Q: What is the target?

A: It is the sulfur carrier subunit of molybdopterin synthase from Actinomyces. The site is a mostly helical patch, and the binder is an antibody Fv.

Q: Here is the target sequence: MPPSPETASTAHAESLPETSSESPPETLSVTLRYFAAAAEAAGHPEERLDLPAGTTLAGLREQLAGRDLEMARVIPICSFLVNSVSTPADSLTPLAHGDAVDVLPPFAGG

And here is the starting design: VH: QVQLQESGPGLVKPSQTLSLTCSFSGFSLRTSFYVAGWIRQPSGKGLEWLAHIIYSINTNYNPSLKSRLTISKDTSKNQVSLKITSVTAADTAVYFCARENLESEKRWSWGQGTLVTVSS VL: DIQMTQSTSSLSASVGDRVTITCRASQSVNNRLNWYQQKPGKAVKLLIYWASSLESGVPSRFSGSGSGTDYTLTISSLQQEDFATYFCQQDYSSAITFGQGTKLEIK

Co-folded model of the target and the binder:
């Protein structure tokens, strides 16, 4: 079994000239802002990320932690704001297109 | 307390697949944040990192060996496994598993190692 | 890959000596640097993690220092039981790598 799935190309409704019908599952875009140790781990203070529709904060958290060892080490101890609202890191509520997600590591007085 | 125990075949013939299993106690692969991986050491030689899995499904492999390695986890058995295909005498080594706890200490704990000999 | 170089492969010293072992990374590892001790035929023992944090149960004569690309392990007063090989390891990148080891021999 291959160790990673290949990205499959999908046909958009735009390539089919008829009154269709179902479109492919939509993606959503979020803006991530990283603070302090999280920004150091991410290598930049913010990014825009495209996610499959239905992605939750819990799912996003797992995806961020899976990028590399520095992210894996910082993400489990971070708190999260979704649109400036403190949100549990294990939330299963889907994110919405245009959401702003702040990634806040604990501070140690400095 | 967290313990790691390697299990392996002891002896494997050339060209076969070497399968290793690391069993964990004292934490859960289902609910914990960790990095778990495998290191080997041929007799009298240095340490070579082989592969690791981050608590999600993301895997990382030593690039020089990547085509022959597969790391996987089984959360129901609380185990992480490594397969090495097409083994040769060069794969004879002591194999260690190791884990970094990402929730607190962020330092590696190692198993005691298991010797695997590749011989006809 | 980040190469870890221990320039000294073998080092001889007497009981009571202060010993330093060096490790150089080919690029910064941001203090994600661990030190291990291994005696012949024995398991690997963690001594120092995060460049300078002493592992529980490790004697205080061991210490770690350095930053960026240059790191050292120091044994302030060498004991007979410190005869071993010492390895550095970076775990900053996902391609984890080890130094080749420095064998400490007691005169």
């Amino acid at each position: 079994m291959p160790p990673s799935p290949e990205t499959a190309s999908t046909a958009h409704a735009e390539s089919l000239p008829e009154t269709s019908s179902e479109s492919p599952p939509e993606t959503l875009s979020v803006t991530l802002r990283y603070f302090a140790a999280a920004a150091e781990a991410a290598g930049h203070p913010e990014e825009r990320l495209d996610l499959p529709a239905g992605t939750t904060l819990a799912g996003l958290r797992e995806q961020l932690a899976g990028r590399d060892l520095e992210m894996a080490r910082v993400i489990p101890i971070c708190s999260f704001l979704v649109n400036s609202v403190s949100t549990p890191a294990d939330s299963l509520t889907p994110l919405a297109h245009g959401d702003a997600v702040d990634v806040l590591p604990p501070f140690a007085g400095g | 307390q967290v313990q790691l125990q390697e299990s392996g075949p002891g002896l494997v013939k050339p060209s076969q697949t070497l399968s290793l299993t690391c069993s964990f106690s004292g934490f859960s692969l289902r609910t914990s944040f960790y990095v778990a991986g495998w290191i080997r050491q041929p007799s009298g030689k240095g340490l070579e990192w082989l592969a690791h899995i981050i608590y999600s499904i993301n895997t990382n492999y030593n690039p020089s060996l990547k085509s022959r390695l597969t790391i996987s986890k089984d959360t129901s058995k609380n185990q992480v496994s490594l397969k090495i295909t097409s083994v040769t005498a060069a794969d004879t080594a002591v194999y260690f598993c190791a884990r970094e706890n990402l929730e607190s200490e962020k330092r590696w704990s190692w198993g005691q190692g298991t010797l695997v000999t590749v011989s006809s | 890959d980040i190469q870890m170089t221990q320039s000294t492969s073998s080092l001889s010293a007497s009981v009571g000596d202060r010993v330093t072992i060096t490790c150089r990374a080919s690029q910064s590892v941001n203090n994600r640097l661990n030190w291990y001790q291994q005696k012949p035929g024995k398991a690997v023992k963690l001594l120092i993690y995060w460049a300078s944090s002493l592992e529980s149960g490790v004697p205080s004569r061991f210490s770690g220092s350095g930053s960026g690309t240059d790191y050292t392990l120091t044994i302030s007063s060498l004991q007979q039981e410190d005869f071993a090989t010492y390895f550095c390891q970076q775990d900053y990148s996902s391609a984890i790598t080890f130094g080749q080891g420095t064998k400490l021999e007691i005169k």

How should I read the comparisons?

A: All structures and binding outcomes here come from computation rather than experiment. Each step is compared with the incumbent, the best design so far. Numbering is sequential along each chain.

Q: Heavy-chain Y55N replaces a CDR-H2 tyrosine that lies against target A65 and P76. Is predicted binding increased, decreased or unchanged?

A: Essentially unchanged, so the start remains the incumbent. The asparagine only grazes target A65 and G66. Heavy-chain I54 loses target A72, but heavy-chain F33 gains target A65 and heavy-chain N58 gains a hydrogen bond to the target R67 backbone, which may compensate.

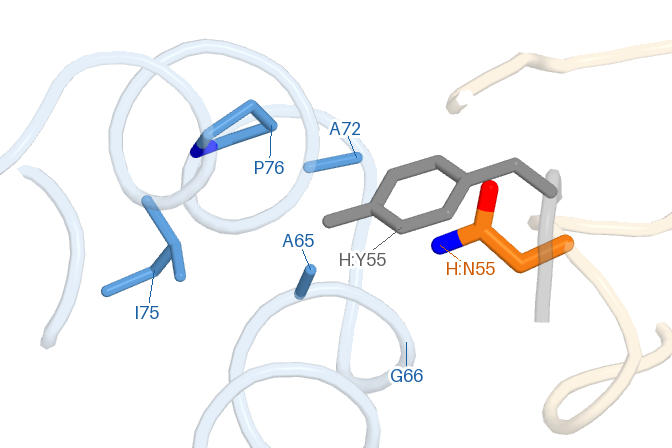
Heavy-chain Y55N, with the old side chain gray, the new one orange, and target residues including A65, G66 and P76 blue. These views use one predicted model apiece and draw its polar contacts as dashes; only those that persist from model to model count as bonds in the text.

Q: Heavy-chain E100Q neutralises a CDR-H3 glutamate that forms a salt bridge with target R73. What is the binding consequence?

A: Binding is predicted to be about the same, and the incumbent stays. Glutamine hydrogen-bonds to target R73, and light-chain W50 comes into contact with that arginine. Together these may make up for the missing charge.

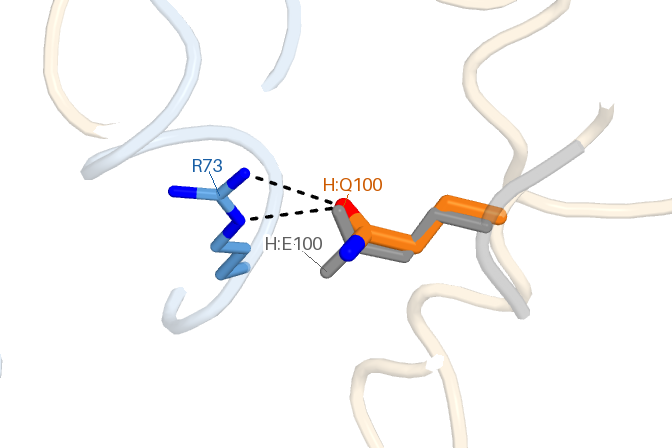
Heavy-chain E100Q beside target R73.

Q: Light-chain D91, in CDR-L3, holds target R73 through a salt bridge and a backbone hydrogen bond. Does D91W make the binder stickier?

A: No, it is predicted to be far less sticky, and is set aside. The variant cannot be placed reliably on the target, so its contacts are unknown. Tryptophan removes the charge that pairs with the arginine and is probably too bulky as well.

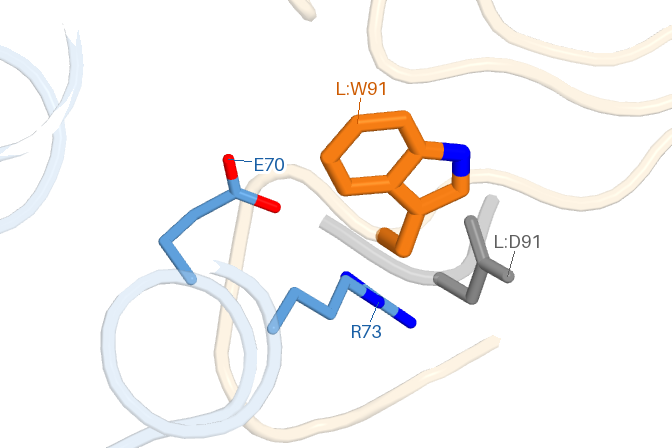
Light-chain D91W laid onto the earlier design's pose, with target E70 and R73.

Q: Light-chain S94M lengthens a CDR-L3 serine that just brushes target D68 and L69. How would you classify its effect?

A: Predicted binding is roughly unchanged, so serine stays. Methionine spreads across target G66, R67, D68 and L69, but covering more of this surface apparently brings little by itself.

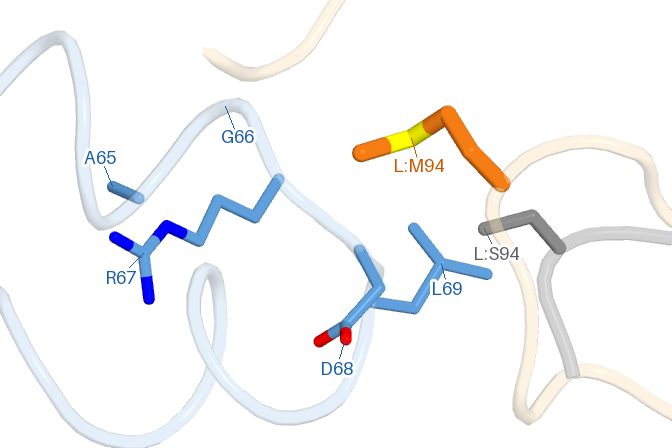
Light-chain S94M with the target stretch from A65 to L69.

Q: Light-chain I96L alters a CDR-L3 isoleucine resting on target L69. Can you summarise the consequence?

A: Greatly reduced binding is predicted, and the incumbent stands. No dependable bound arrangement emerges. Leucine has the same size as isoleucine but branches farther from the backbone, which suggests that exact shape matters here.

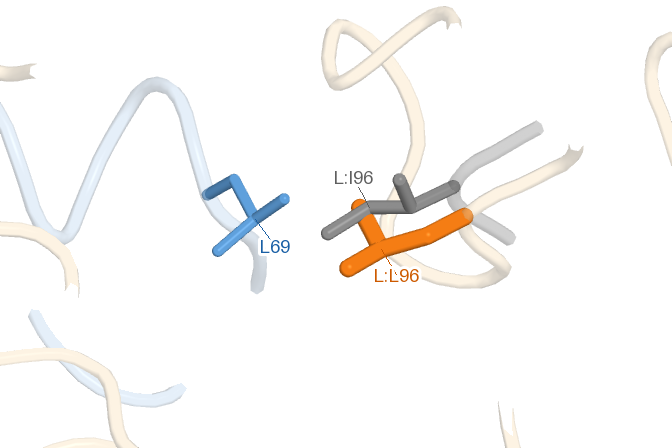
Light-chain I96L next to target L69.

Q: Light-chain S94D puts an acid in place of the serine that skims target D68 and L69. Is this binder stickier?

A: Yes, it is predicted to be stickier, and it becomes the incumbent. Aspartate contacts both residues and hydrogen-bonds to the target L69 backbone, while heavy-chain N58 gains a bond to the target R67 backbone. Since methionine added contact without benefit, these hydrogen bonds are the likely gain, seemingly outweighing the like charge of target D68 nearby.

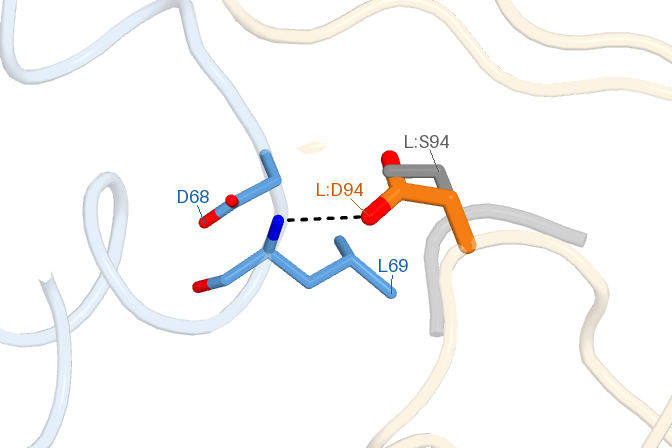
Light-chain S94D with target D68 and L69.

Q: Heavy-chain K106P replaces a CDR-H3 lysine lying against target R73. Does binding increase, decrease or stay level?

A: Predicted binding increases, and the mutation joins light-chain S94D in the incumbent. Proline still meets target R73, though heavy-chain S56 loses touch with target E62. Proline may help by removing a positive charge beside the arginine, by stiffening the loop, or both.

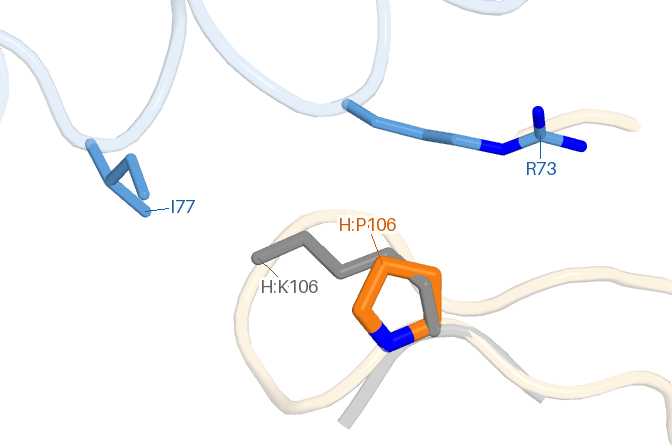
Heavy-chain K106P with target R73 and I77.

Q: Light-chain S93F puts a ring on a CDR-L3 position in faint contact with target L69. What follows for binding?

A: Modelled binding is reduced, so serine is kept. Phenylalanine hardly reaches target L69 either. Some contacts appear elsewhere, but heavy-chain N58 loses its hydrogen bond to the target R67 backbone. The ring may shift the fit while adding little of its own.

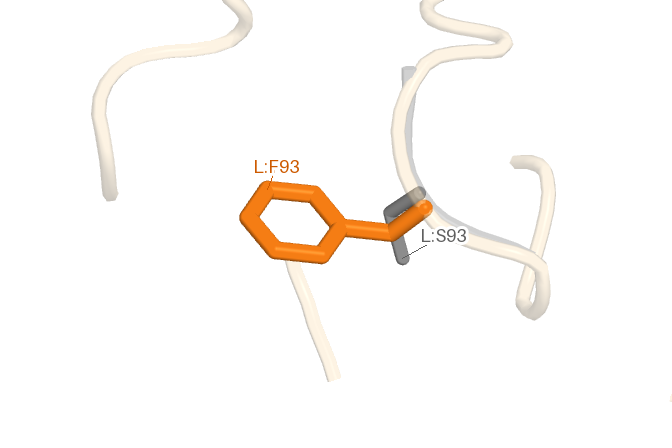
Light-chain S93F, with no target residue close enough to be drawn.

Q: In the incumbent, heavy-chain Y55 sits against target E62 and A65. Does Y55M make the binder stickier?

A: Yes, stickier by prediction, and it is carried forward with the other two mutations. Methionine only brushes target E62 and G66, but heavy-chain F33 now reaches target E62 and heavy-chain E100 settles against target R73. The benefit may be indirect, with other residues seating better.

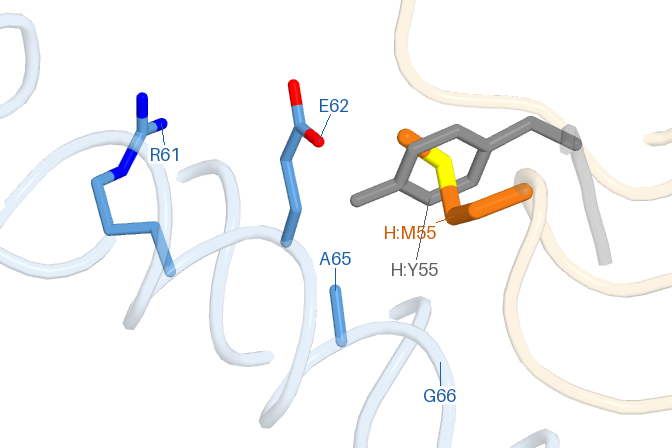
Heavy-chain Y55M with target R61, E62, A65 and G66.

Q: Heavy-chain M55L swaps that methionine, with its light touch on target E62 and G66, for leucine. How does it classify?

A: Computed binding is about unchanged, and methionine stays. Leucine skims target E62, A65 and G66, while heavy-chain E100 fits less closely against target R73. This position seems tolerant of shape.

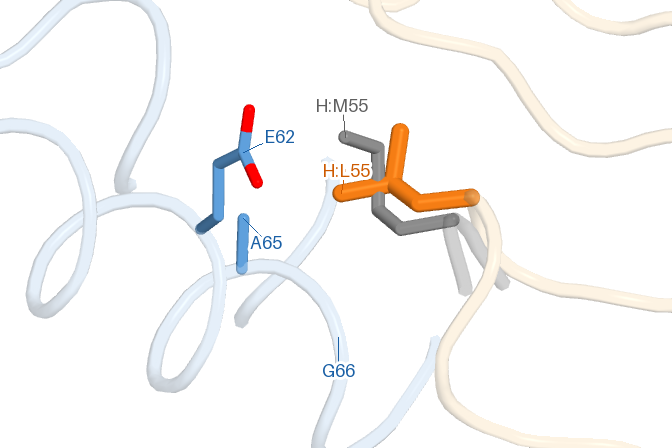
Heavy-chain M55L near target E62, A65 and G66.

Q: Heavy-chain F33Q replaces a CDR-H1 ring that spans target R61, E62, A65 and P76. How would you summarise the result?

A: Reduced binding is expected, so the incumbent holds. Of those partners, glutamine keeps only target P76. Heavy-chain I57 gains target E62, while heavy-chain E100 loosens against target R73. A flexible polar side chain probably cannot replace the ring's broad face.

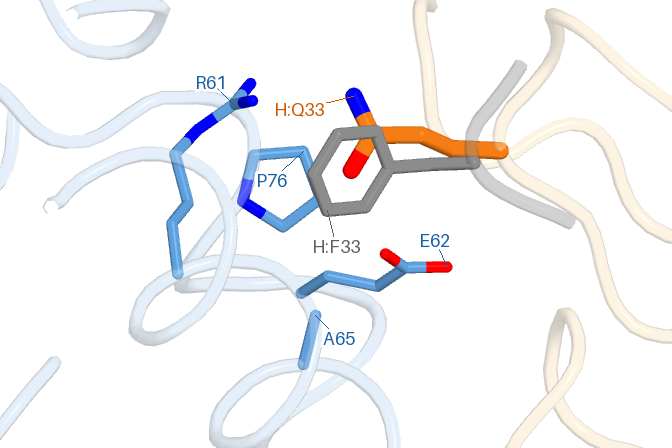
Heavy-chain F33Q with target R61, E62, A65 and P76.

Q: Heavy-chain V35I adds one carbon to a CDR-H1 valine touching target L69. Is the binder stickier for it?

A: No, the prediction is far less sticky, and valine stays. Isoleucine reaches target A72 as well as L69, but light-chain R32 loses its contact and salt bridge with target E70. Extra bulk in a snug spot may push the partners out of alignment.

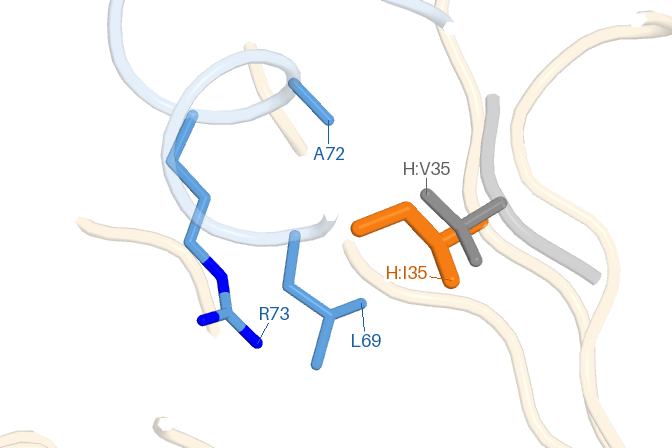
Heavy-chain V35I with target L69, A72 and R73.

Q: Heavy-chain P106E puts an acid where proline rests on target R73. Is binding increased, decreased or unchanged?

A: Predicted binding is sharply decreased, so proline is retained. Glutamate touches target R73 without forming a salt bridge. Close contacts are lost between heavy-chain H52 and target L69, heavy-chain E100 and target R73, and light-chain R32 and target E70. Both lysine and glutamate trail proline, suggesting that loop shape matters more here than charge.

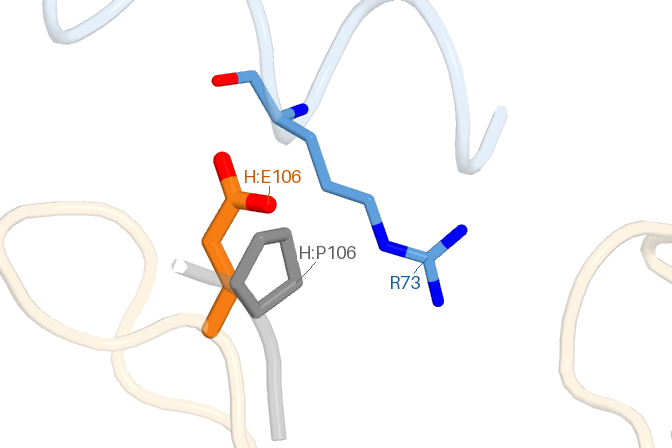
Heavy-chain P106E beside target R73.

Q: Heavy-chain F33I trades the ring covering target R61, E62, A65 and P76 for a branched hydrophobic residue. What is the consequence?

A: Computed binding is reduced, and phenylalanine stays. Isoleucine keeps target A65 and P76 but misses R61 and E62, although heavy-chain M55 picks up the latter. Taken with the glutamine result, this suggests that the position needs the ring's reach, and that hydrophobicity alone is not enough.

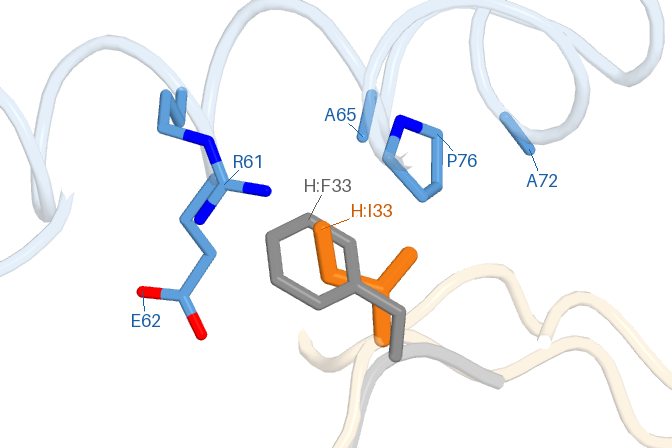
Heavy-chain F33I with target R61, E62, A65, A72 and P76.

Q: Heavy-chain M55G removes the side chain that grazes target E62 and G66. Does that make the binder stickier?

A: No, it is predicted to be about equally sticky, and the incumbent stays. Glycine makes no lasting contact. Heavy-chain F33 lets go of target E62, while heavy-chain S32 meets it with a hydrogen bond. Direct contact from methionine therefore seems dispensable.

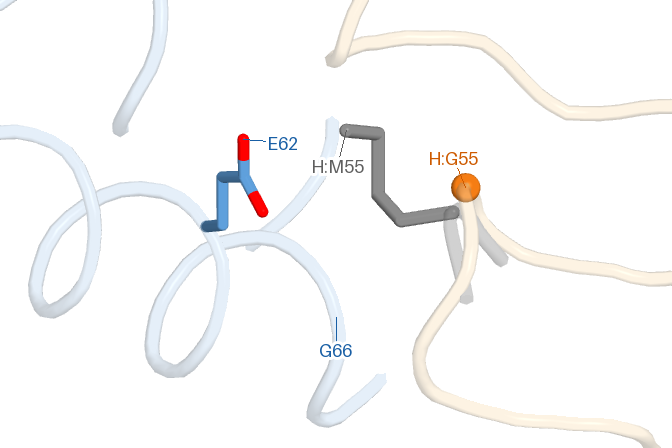
Heavy-chain M55G near target E62 and G66.

Q: Heavy-chain I57G removes a CDR-H2 side chain lying on target Q63 and G66. How would you classify the effect?

A: Modelled binding is greatly decreased, so isoleucine is kept. Glycine has no stable partner. Heavy-chain H52 and I54 lose target L69, and heavy-chain P106 loses target R73. New bonds, from heavy-chain S56 to the target G66 backbone and from heavy-chain E103 to target R61, do not compensate. The isoleucine probably helps hold the binder in position.

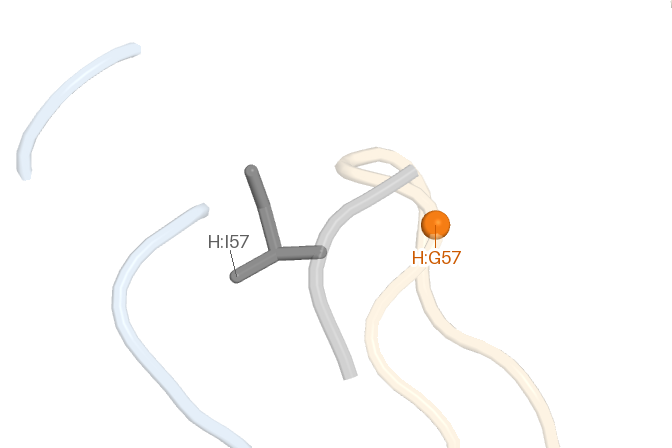
Heavy-chain I57G, with the old binder laid onto the new pose and no target residue close enough to be drawn.

Q: Which design ranks best overall?

A: The one carrying heavy-chain Y55M/K106P and light-chain S94D. It is predicted to bind far better than the start, and its interface is modelled with confidence.

Its sequence is: VH: QVQLQESGPGLVKPSQTLSLTCSFSGFSLRTSFYVAGWIRQPSGKGLEWLAHIIMSINTNYNPSLKSRLTISKDTSKNQVSLKITSVTAADTAVYFCARENLESEPRWSWGQGTLVTVSS VL: DIQMTQSTSSLSASVGDRVTITCRASQSVNNRLNWYQQKPGKAVKLLIYWASSLESGVPSRFSGSGSGTDYTLTISSLQQEDFATYFCQQDYSDAITFGQGTKLEIK

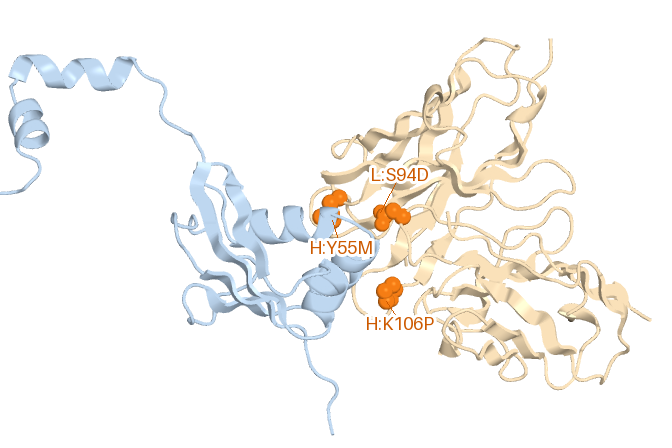
The whole final complex, with the target pale blue, the binder pale orange and the side chains that differ from the start as orange spheres.

Q: What does this target want from a binder?

A: The predictions favor a closely fitted, largely hydrophobic pocket for target L69, formed by heavy-chain V35, H52 and I54 with light-chain I96. Around target R73, they favor the acid at light-chain D91, an acid or amide at heavy-chain 100 and proline at heavy-chain 106, with heavy-chain L102 alongside. Light-chain R32 and Y92 engage target E70.

They also favor hydrogen bonds to the target backbone from light-chain D94 and heavy-chain N58, an aromatic ring at heavy-chain 33, and keeping isoleucine at heavy-chain 57. Heavy-chain 55 is permissive, with methionine, leucine and glycine ranking alike.

The changes they disfavor are enlarging or reshaping the pocket's side chains, placing large rings at light-chain 91 or 93, trimming heavy-chain F33 or I57, and putting lysine or glutamate at heavy-chain 106.